# Reading a nanobody interface on a streptococcal DUF4352 protein

The target is a DUF4352 domain-containing protein from Streptococcus, possibly just one domain of it. Its site consists mostly of β-strands, offering backbone hydrogen bonds, polar side chains and some hydrophobic surface, with acidic loops nearby.

Target sequence: MVFDKQAEYTITNVEWTDERNDFDETNPDKVLKVTYNVKNLSDSDLAVGVDIDLFVGGNKMETYPNTNTMGSISPGRSMEGAVQHFGVKGNGKLELEIKPFAAFNEKPAIVAFDAP

Starting nanobody (VHH): QVQLVESGGGVVQPGRSLRLSCAASGSISSINVMGWYRQAPGKQRELVASITISDGSTNYADSVKGRFTISRDNSKNTMYLQMNSLKPEDTAVYYCYALRYEPVSEGLIKLRRYWGQGTQVTVSS

Modelled complex:
């Protein structure tokens, strides 16, 4: 997915994981691990870790506090193998919403996918 | 649709090498990622390696970094996994996979995942 003059995102994997954070008390039904690459096409720093949301049956899922990628990418640089975990509750259509942080005038890209 | 056919599996001694191949056919022009999963007996299927078609960038599981190399031959729509320094822990069924992005409408993409039938790799002394 290309956001013109902003970023390029590639989802490289979606999978259920049994990995759990023993200090978290939200107790989701399942944890989804999303792996992706992102390239900064802009002339300013690009934030990573705040740009992808998960929706299940139209409801926004919370991030799950396993090891998640947080950082920034300098102009023209890329990050490969970035990871975001989500706690999933309920059932329904699985969609990722992707939008570069600070891309206020652009609509998010929606990526629908079948359960892994 | 997309068809994936693996080959190259077998039985080898520890420390030896194997090369897996995955040939893709069908509606392949919109494949964005190809890669390999493996599943050992009694374990969940896990990602081994992937390659992004547009720029050739790769991703590896920590357990195989430095030993396995994923590559692609664009002219034959074939992906390879070179597996060096094989260990008994690498014993598994290896599955080729592909991610195909299907634009549906403005701002909406369907991500479809395709699997091969699997090829057995056994590493034993």

Numbering is sequential along each chain and follows no antibody scheme. Every structure and binding outcome here is a computed prediction, with no experimental affinity measurement behind it.

At the start, the binder's CDR3 pairs backbone to backbone with the target's I110 and A112 and also reaches the target strand from I11 to V14. CDR2 meets the target's N37 and E80, and the framework meets its N13 and D18. Each candidate carries substitutions in the binder and is compared with the working design, the best one up to that point.

## V33T and S50E

Q: What happens with V33T in CDR1 and S50E in CDR2?

A: The pair is predicted to be strongly deleterious. V33 rested on the target's T12 and S50 grazed it, but the candidate cannot be placed reliably. Losing a nonpolar contact or crowding in a charge could each be responsible.

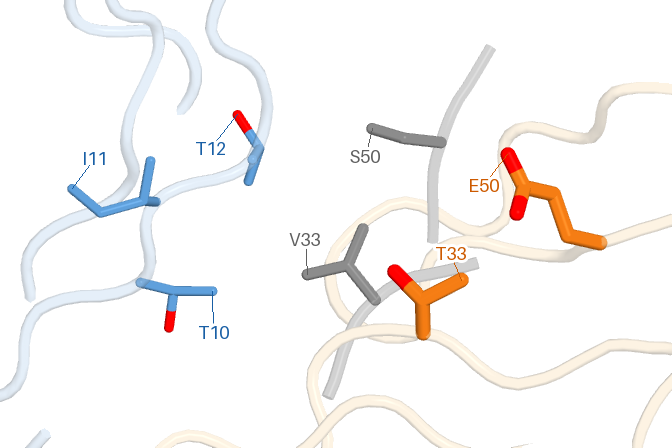
V33T and S50E near the target's T10, I11 and T12, with old side chains gray, new ones orange and target residues blue. The close-ups each come from a single predicted structure, whose polar contacts are dashed; the discussion ignores those that don't recur across predictions.

## T58R and R113F

Q: How do T58R in CDR2 and R113F in CDR3 fare?

A: Together they are predicted to be neutral. R113 hydrogen-bonded to the target's N13 and V14 backbone, whereas phenylalanine simply leans on V14. R58 gives up threonine's faint touch on the target's E80. The binder shifts, and its S57 loses a hydrogen bond to the target's N37. Neither substitution is kept.

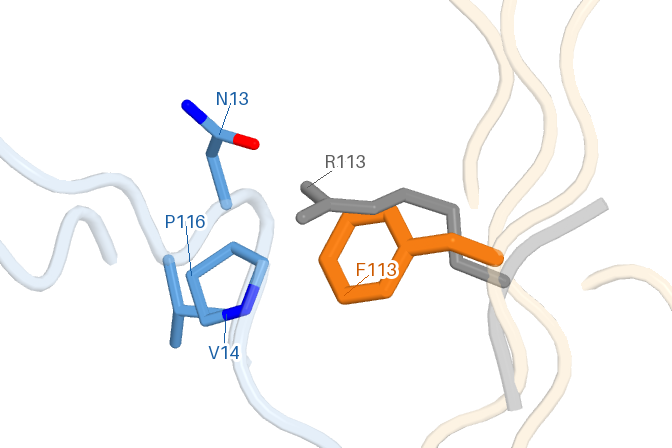
R113F beside the target's N13, V14 and P116.

## R113N

Q: What about R113N alone?

A: The prediction is neutral, so R113 stays. Asparagine only brushes the target's N13, V14 and P116. The binder's Y37 gains a hydrogen bond to the target's E15, while S57 loses its contacts. Arginine's hydrogen bonds appear dispensable, perhaps because contacts elsewhere compensate.

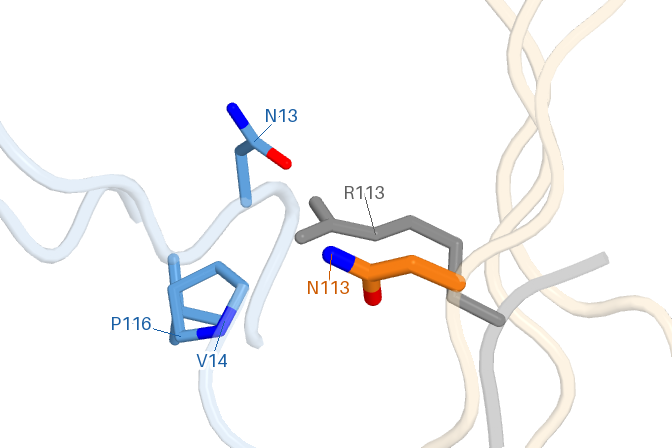
R113N with the target's N13, V14 and P116.

## K110R and R113K

Q: What comes of K110R and R113K, both in CDR3?

A: This exchange is predicted to be beneficial, and both substitutions enter the working design. K113 preserves arginine's hydrogen bonds. K110 lay against the target's A112 and formed a salt bridge with its D114; R110 only skims A112, and the binder's R112 takes over the bridge. The framework's Y37 and Q44 settle against the target's E15 and D18, though S57 loses its hydrogen bond. Neither substitution can be credited alone.

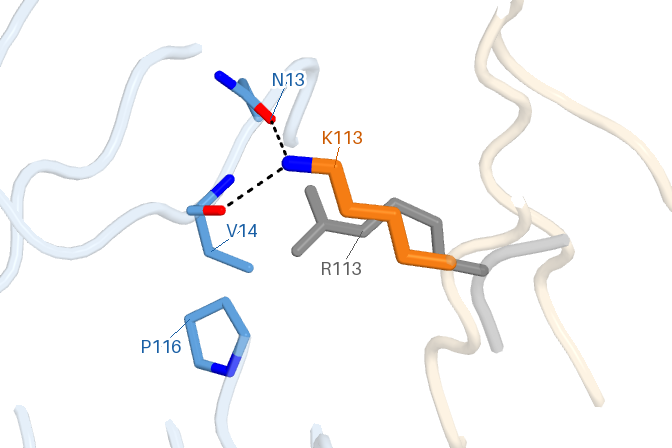
R113K next to the target's N13, V14 and P116.

## R112N

Q: What does R112N do in CDR3?

A: It is predicted to be neutral and is not kept. The salt bridge to the target's D114 disappears, and asparagine finds no lasting partner. Such a bridge may be worth little when water competes for both charges.

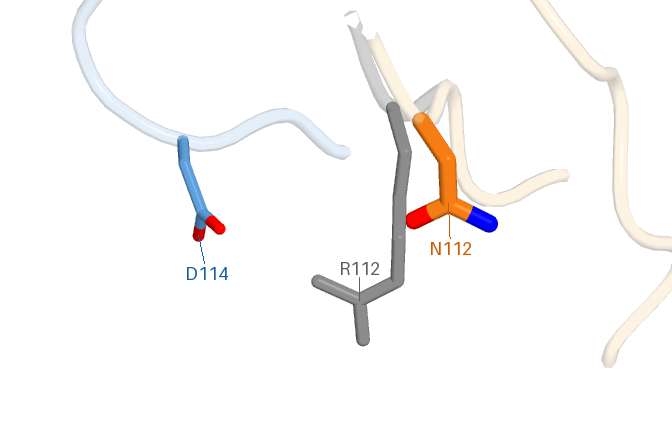
R112N and the target's D114.

## K113D

Q: And K113D, which reverses a CDR3 charge?

A: A strongly deleterious effect is predicted. Lysine hydrogen-bonded to the target's N13 and V14 backbone; with aspartate, no dependable binding arrangement emerges. Since uncharged residues were tolerated here, a likely cause is repulsion from a site that includes the target's E15 and D114.

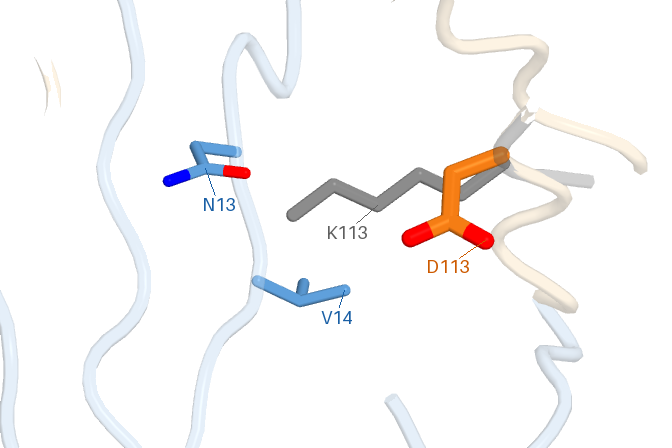
K113D laid onto the earlier design's pose, by the target's N13 and V14.

## S50D and G107F

Q: How do S50D in CDR2 and G107F in CDR3 turn out?

A: They are predicted to be strongly deleterious together. S50 grazed the target's T12 and G107 bonded to its I110 backbone, but the new complex is too uncertain to read. An acid at position 50 again accompanies a large loss, although replacing flexible glycine with a bulky ring could also explain it.

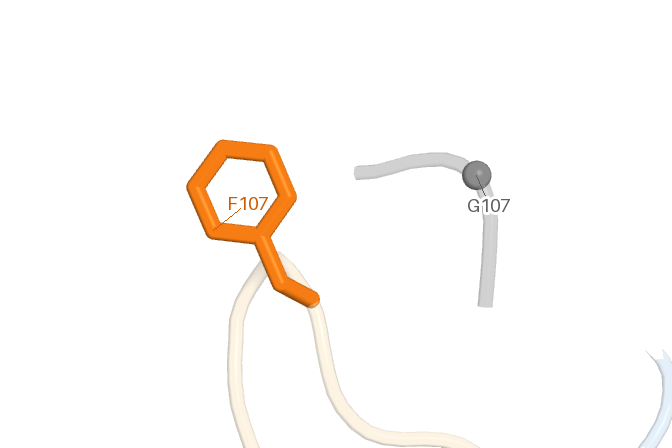
G107F laid onto the earlier design's pose, with no target residue close enough to draw.

## S50T

Q: What follows from S50T, which adds a methyl group?

A: The substitution is predicted to be beneficial and joins the working design. Like serine, threonine only grazes the target's T12, so the contacts do not explain the gain. Its branched side chain may steady the binder's own strand.

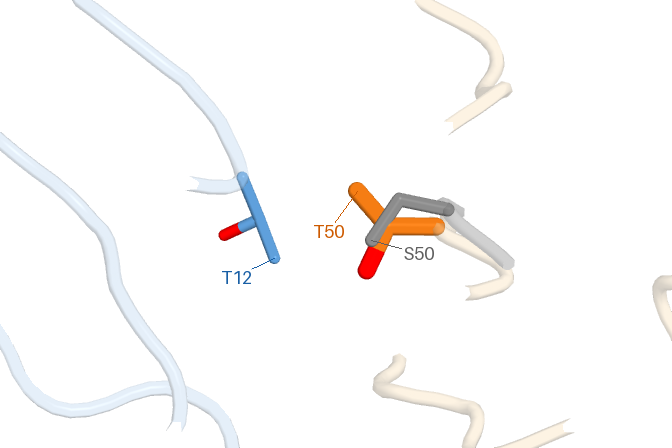
S50T near the target's T12.

## L111K

Q: What is the effect of L111K in CDR3?

A: It is predicted to be severely deleterious. Leucine nestled against the target's V14, V111 and F113 while its backbone paired with the target's A112. With lysine there is no credible docking, probably because this hydrophobic patch cannot accommodate a charge.

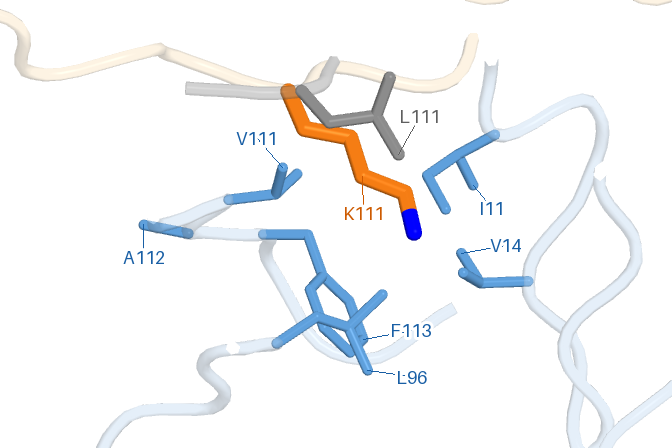
L111K laid onto the earlier design's pose, among the target's I11, V14, L96, V111, A112 and F113.

## I109G

Q: What if I109G removes a CDR3 side chain?

A: The predicted effect is strongly deleterious. Backbone bonds to the target's I110 and A112 survive, but isoleucine's contact with its M1 is gone. The binder's L111 moves from the target's V14 and F113 toward I11, and Y101 loses its hydrogen bond. Backbone pairing alone seems insufficient: isoleucine probably also holds its neighbours in position.

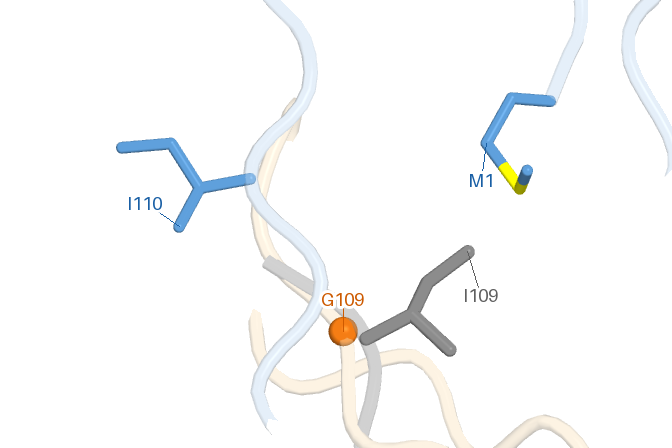
I109G with the target's M1 and I110.

## T52V

Q: How does T52V fare in CDR2?

A: It is predicted to be beneficial, and the working design adopts it. Threonine hydrogen-bonded to the target's N37. Valine, similar in shape but nonpolar, sits against the target's T10, while the binder's S57 regains its bond to N37. The interface thus appears to gain packing while N37 still has a partner.

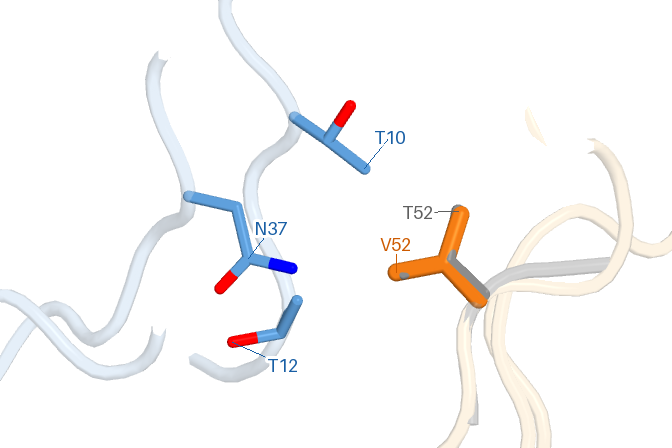
T52V among the target's T10, T12 and N37.

## G107S

Q: What does G107S change in CDR3?

A: This one is predicted to be neutral, and glycine stays. Serine keeps the backbone bond to the target's I110, which needs no side chain. The binder's Y37 eases off the target's E15 without evident cost.

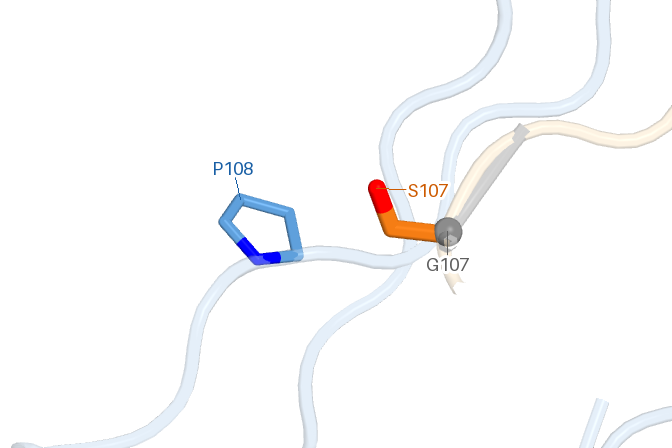
G107S beside the target's P108.

## Y97T

Q: What about Y97T, at the base of CDR3?

A: The prediction is deleterious. Tyrosine hydrogen-bonded to the target's T12 backbone and lay against its N13. Threonine also has a hydroxyl but is apparently too short to reach. The binder's Y37 loses its packing with the target's E15, and S57 its bond to N37.

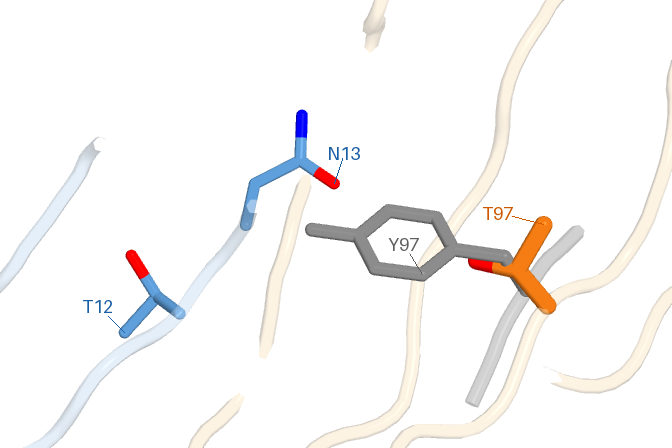
Y97T near the target's T12 and N13.

## Y101G

Q: How does Y101G in CDR3 turn out?

A: It is predicted to be highly deleterious. Tyrosine touched the target's M1 and hydrogen-bonded to its I11 backbone; glycine does neither. As with I109G, the binder's L111 leaves the target's V14 and F113 for I11, suggesting that these CDR3 side chains support one another.

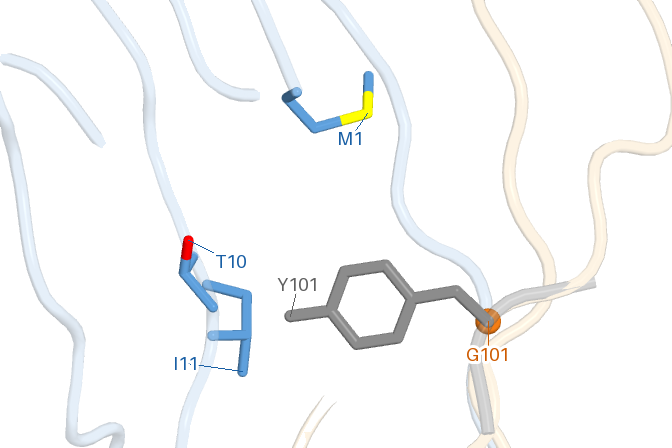
Y101G with the target's M1, T10 and I11.

## Y97L

Q: What happens with Y97L?

A: Leucine here is predicted to be strongly deleterious. It cannot hydrogen-bond to the target's T12 backbone and only brushes its N13, while the binder's Y37 again slips off the target's E15. Hydrophobic bulk seems a poor replacement for tyrosine, though the contacts do not explain why leucine fares worse than threonine.

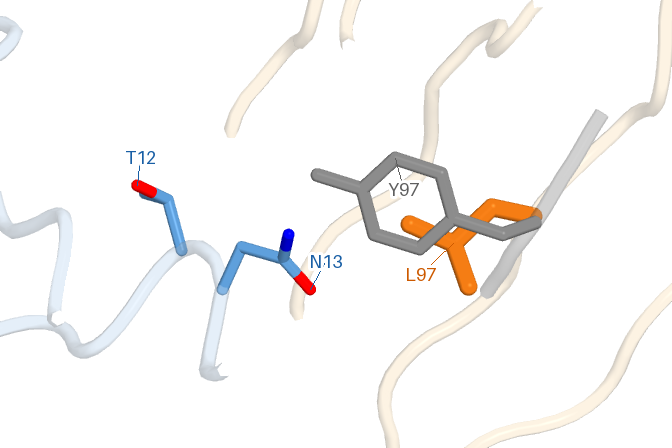
Y97L beside the target's T12 and N13.

## Y97W and L99F

Q: And Y97W with L99F, which enlarge both CDR3 side chains?

A: The combination is predicted to be strongly deleterious. Tryptophan loses tyrosine's hydrogen bond and just skims the target's T12. Phenylalanine extends leucine's contact from T12 to the target's N13 and V14, but the binder's L111 and K113 lose their hold on V14. The larger rings may crowd their neighbours, though the blame cannot be divided.

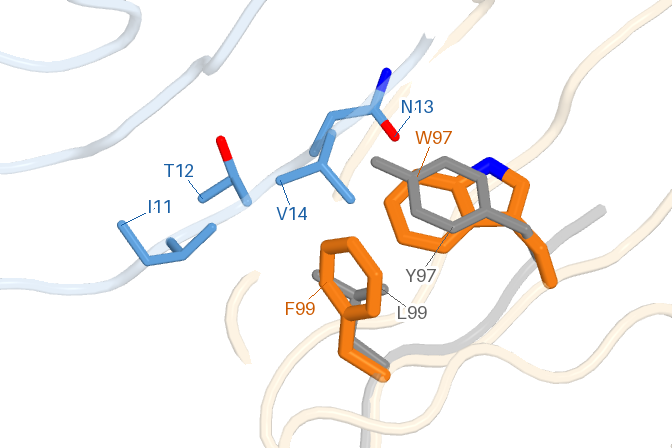
Y97W and L99F along the target's I11, T12, N13 and V14.

## T58D and G107S

Q: What results from T58D in CDR2 with G107S in CDR3?

A: The pair is predicted to be neutral and is not kept. Aspartate, like threonine, scarcely meets the target's E80, and S107 retains the backbone bond. The binder's L47 and T50 settle against the target's T35 and T12, while S57 loses its bond to N37. Position 58 may be too peripheral for charge to matter.

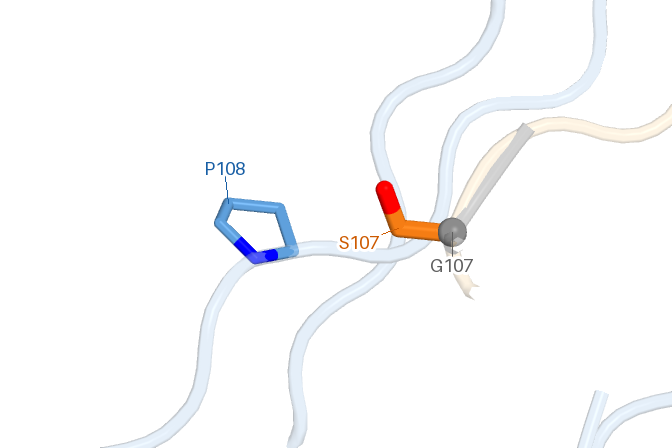
G107S near the target's P108.

## V104L and G107S

Q: What do V104L and G107S do together in CDR3?

A: Their predicted effect is neutral, leaving the working design unchanged. Neither valine nor leucine at position 104 engages the target persistently, and S107 again keeps the bond to the target's I110 backbone.

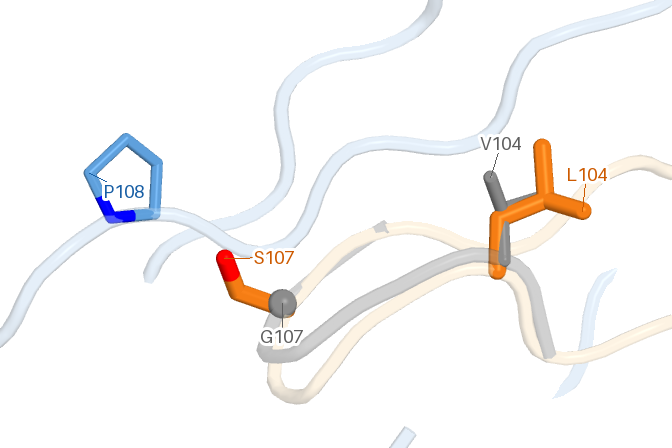
V104L and G107S, with the target's P108.

## What this target wants from a binder

The best design overall is the T52V candidate, which also carries S50T, K110R and R113K. It is predicted to bind far better than the starting nanobody, with a confidently modelled interface.

Final sequence: QVQLVESGGGVVQPGRSLRLSCAASGSISSINVMGWYRQAPGKQRELVATIVISDGSTNYADSVKGRFTISRDNSKNTMYLQMNSLKPEDTAVYYCYALRYEPVSEGLIRLRKYWGQGTQVTVSS

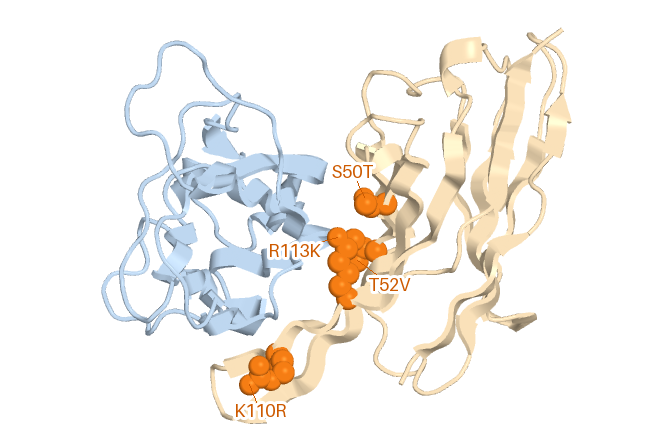
The whole final complex, target pale blue and binder pale orange, with side chains that differ from the start as orange spheres.

The predictions favor a CDR3 that pairs with the target's I110 and A112 backbone and supports that pairing with hydrophobic side chains: binder I109 against the target's M1, and binder L111 against its V14, V111 and F113. They also favor tyrosines at binder positions 97 and 101, whose reach allows hydrogen bonds to the target's T12 and I11 backbone.

In CDR2, small branched residues do best: threonine at 50, and valine at 52 against the target's T10. In CDR3, arginine at 110 and lysine at 113 are favored as a pair. Binder positions 58, 104 and 112 tolerate the replacements tried, and 107 accepts serine.

The predictions argue against a positive charge at binder position 111, an acid at 113, glycine at 101 or 109, and the replacements tried for Y97. Acids at 50, threonine at 33 and phenylalanine at 99 or 107 are also suspect, although each was seen only alongside another substitution.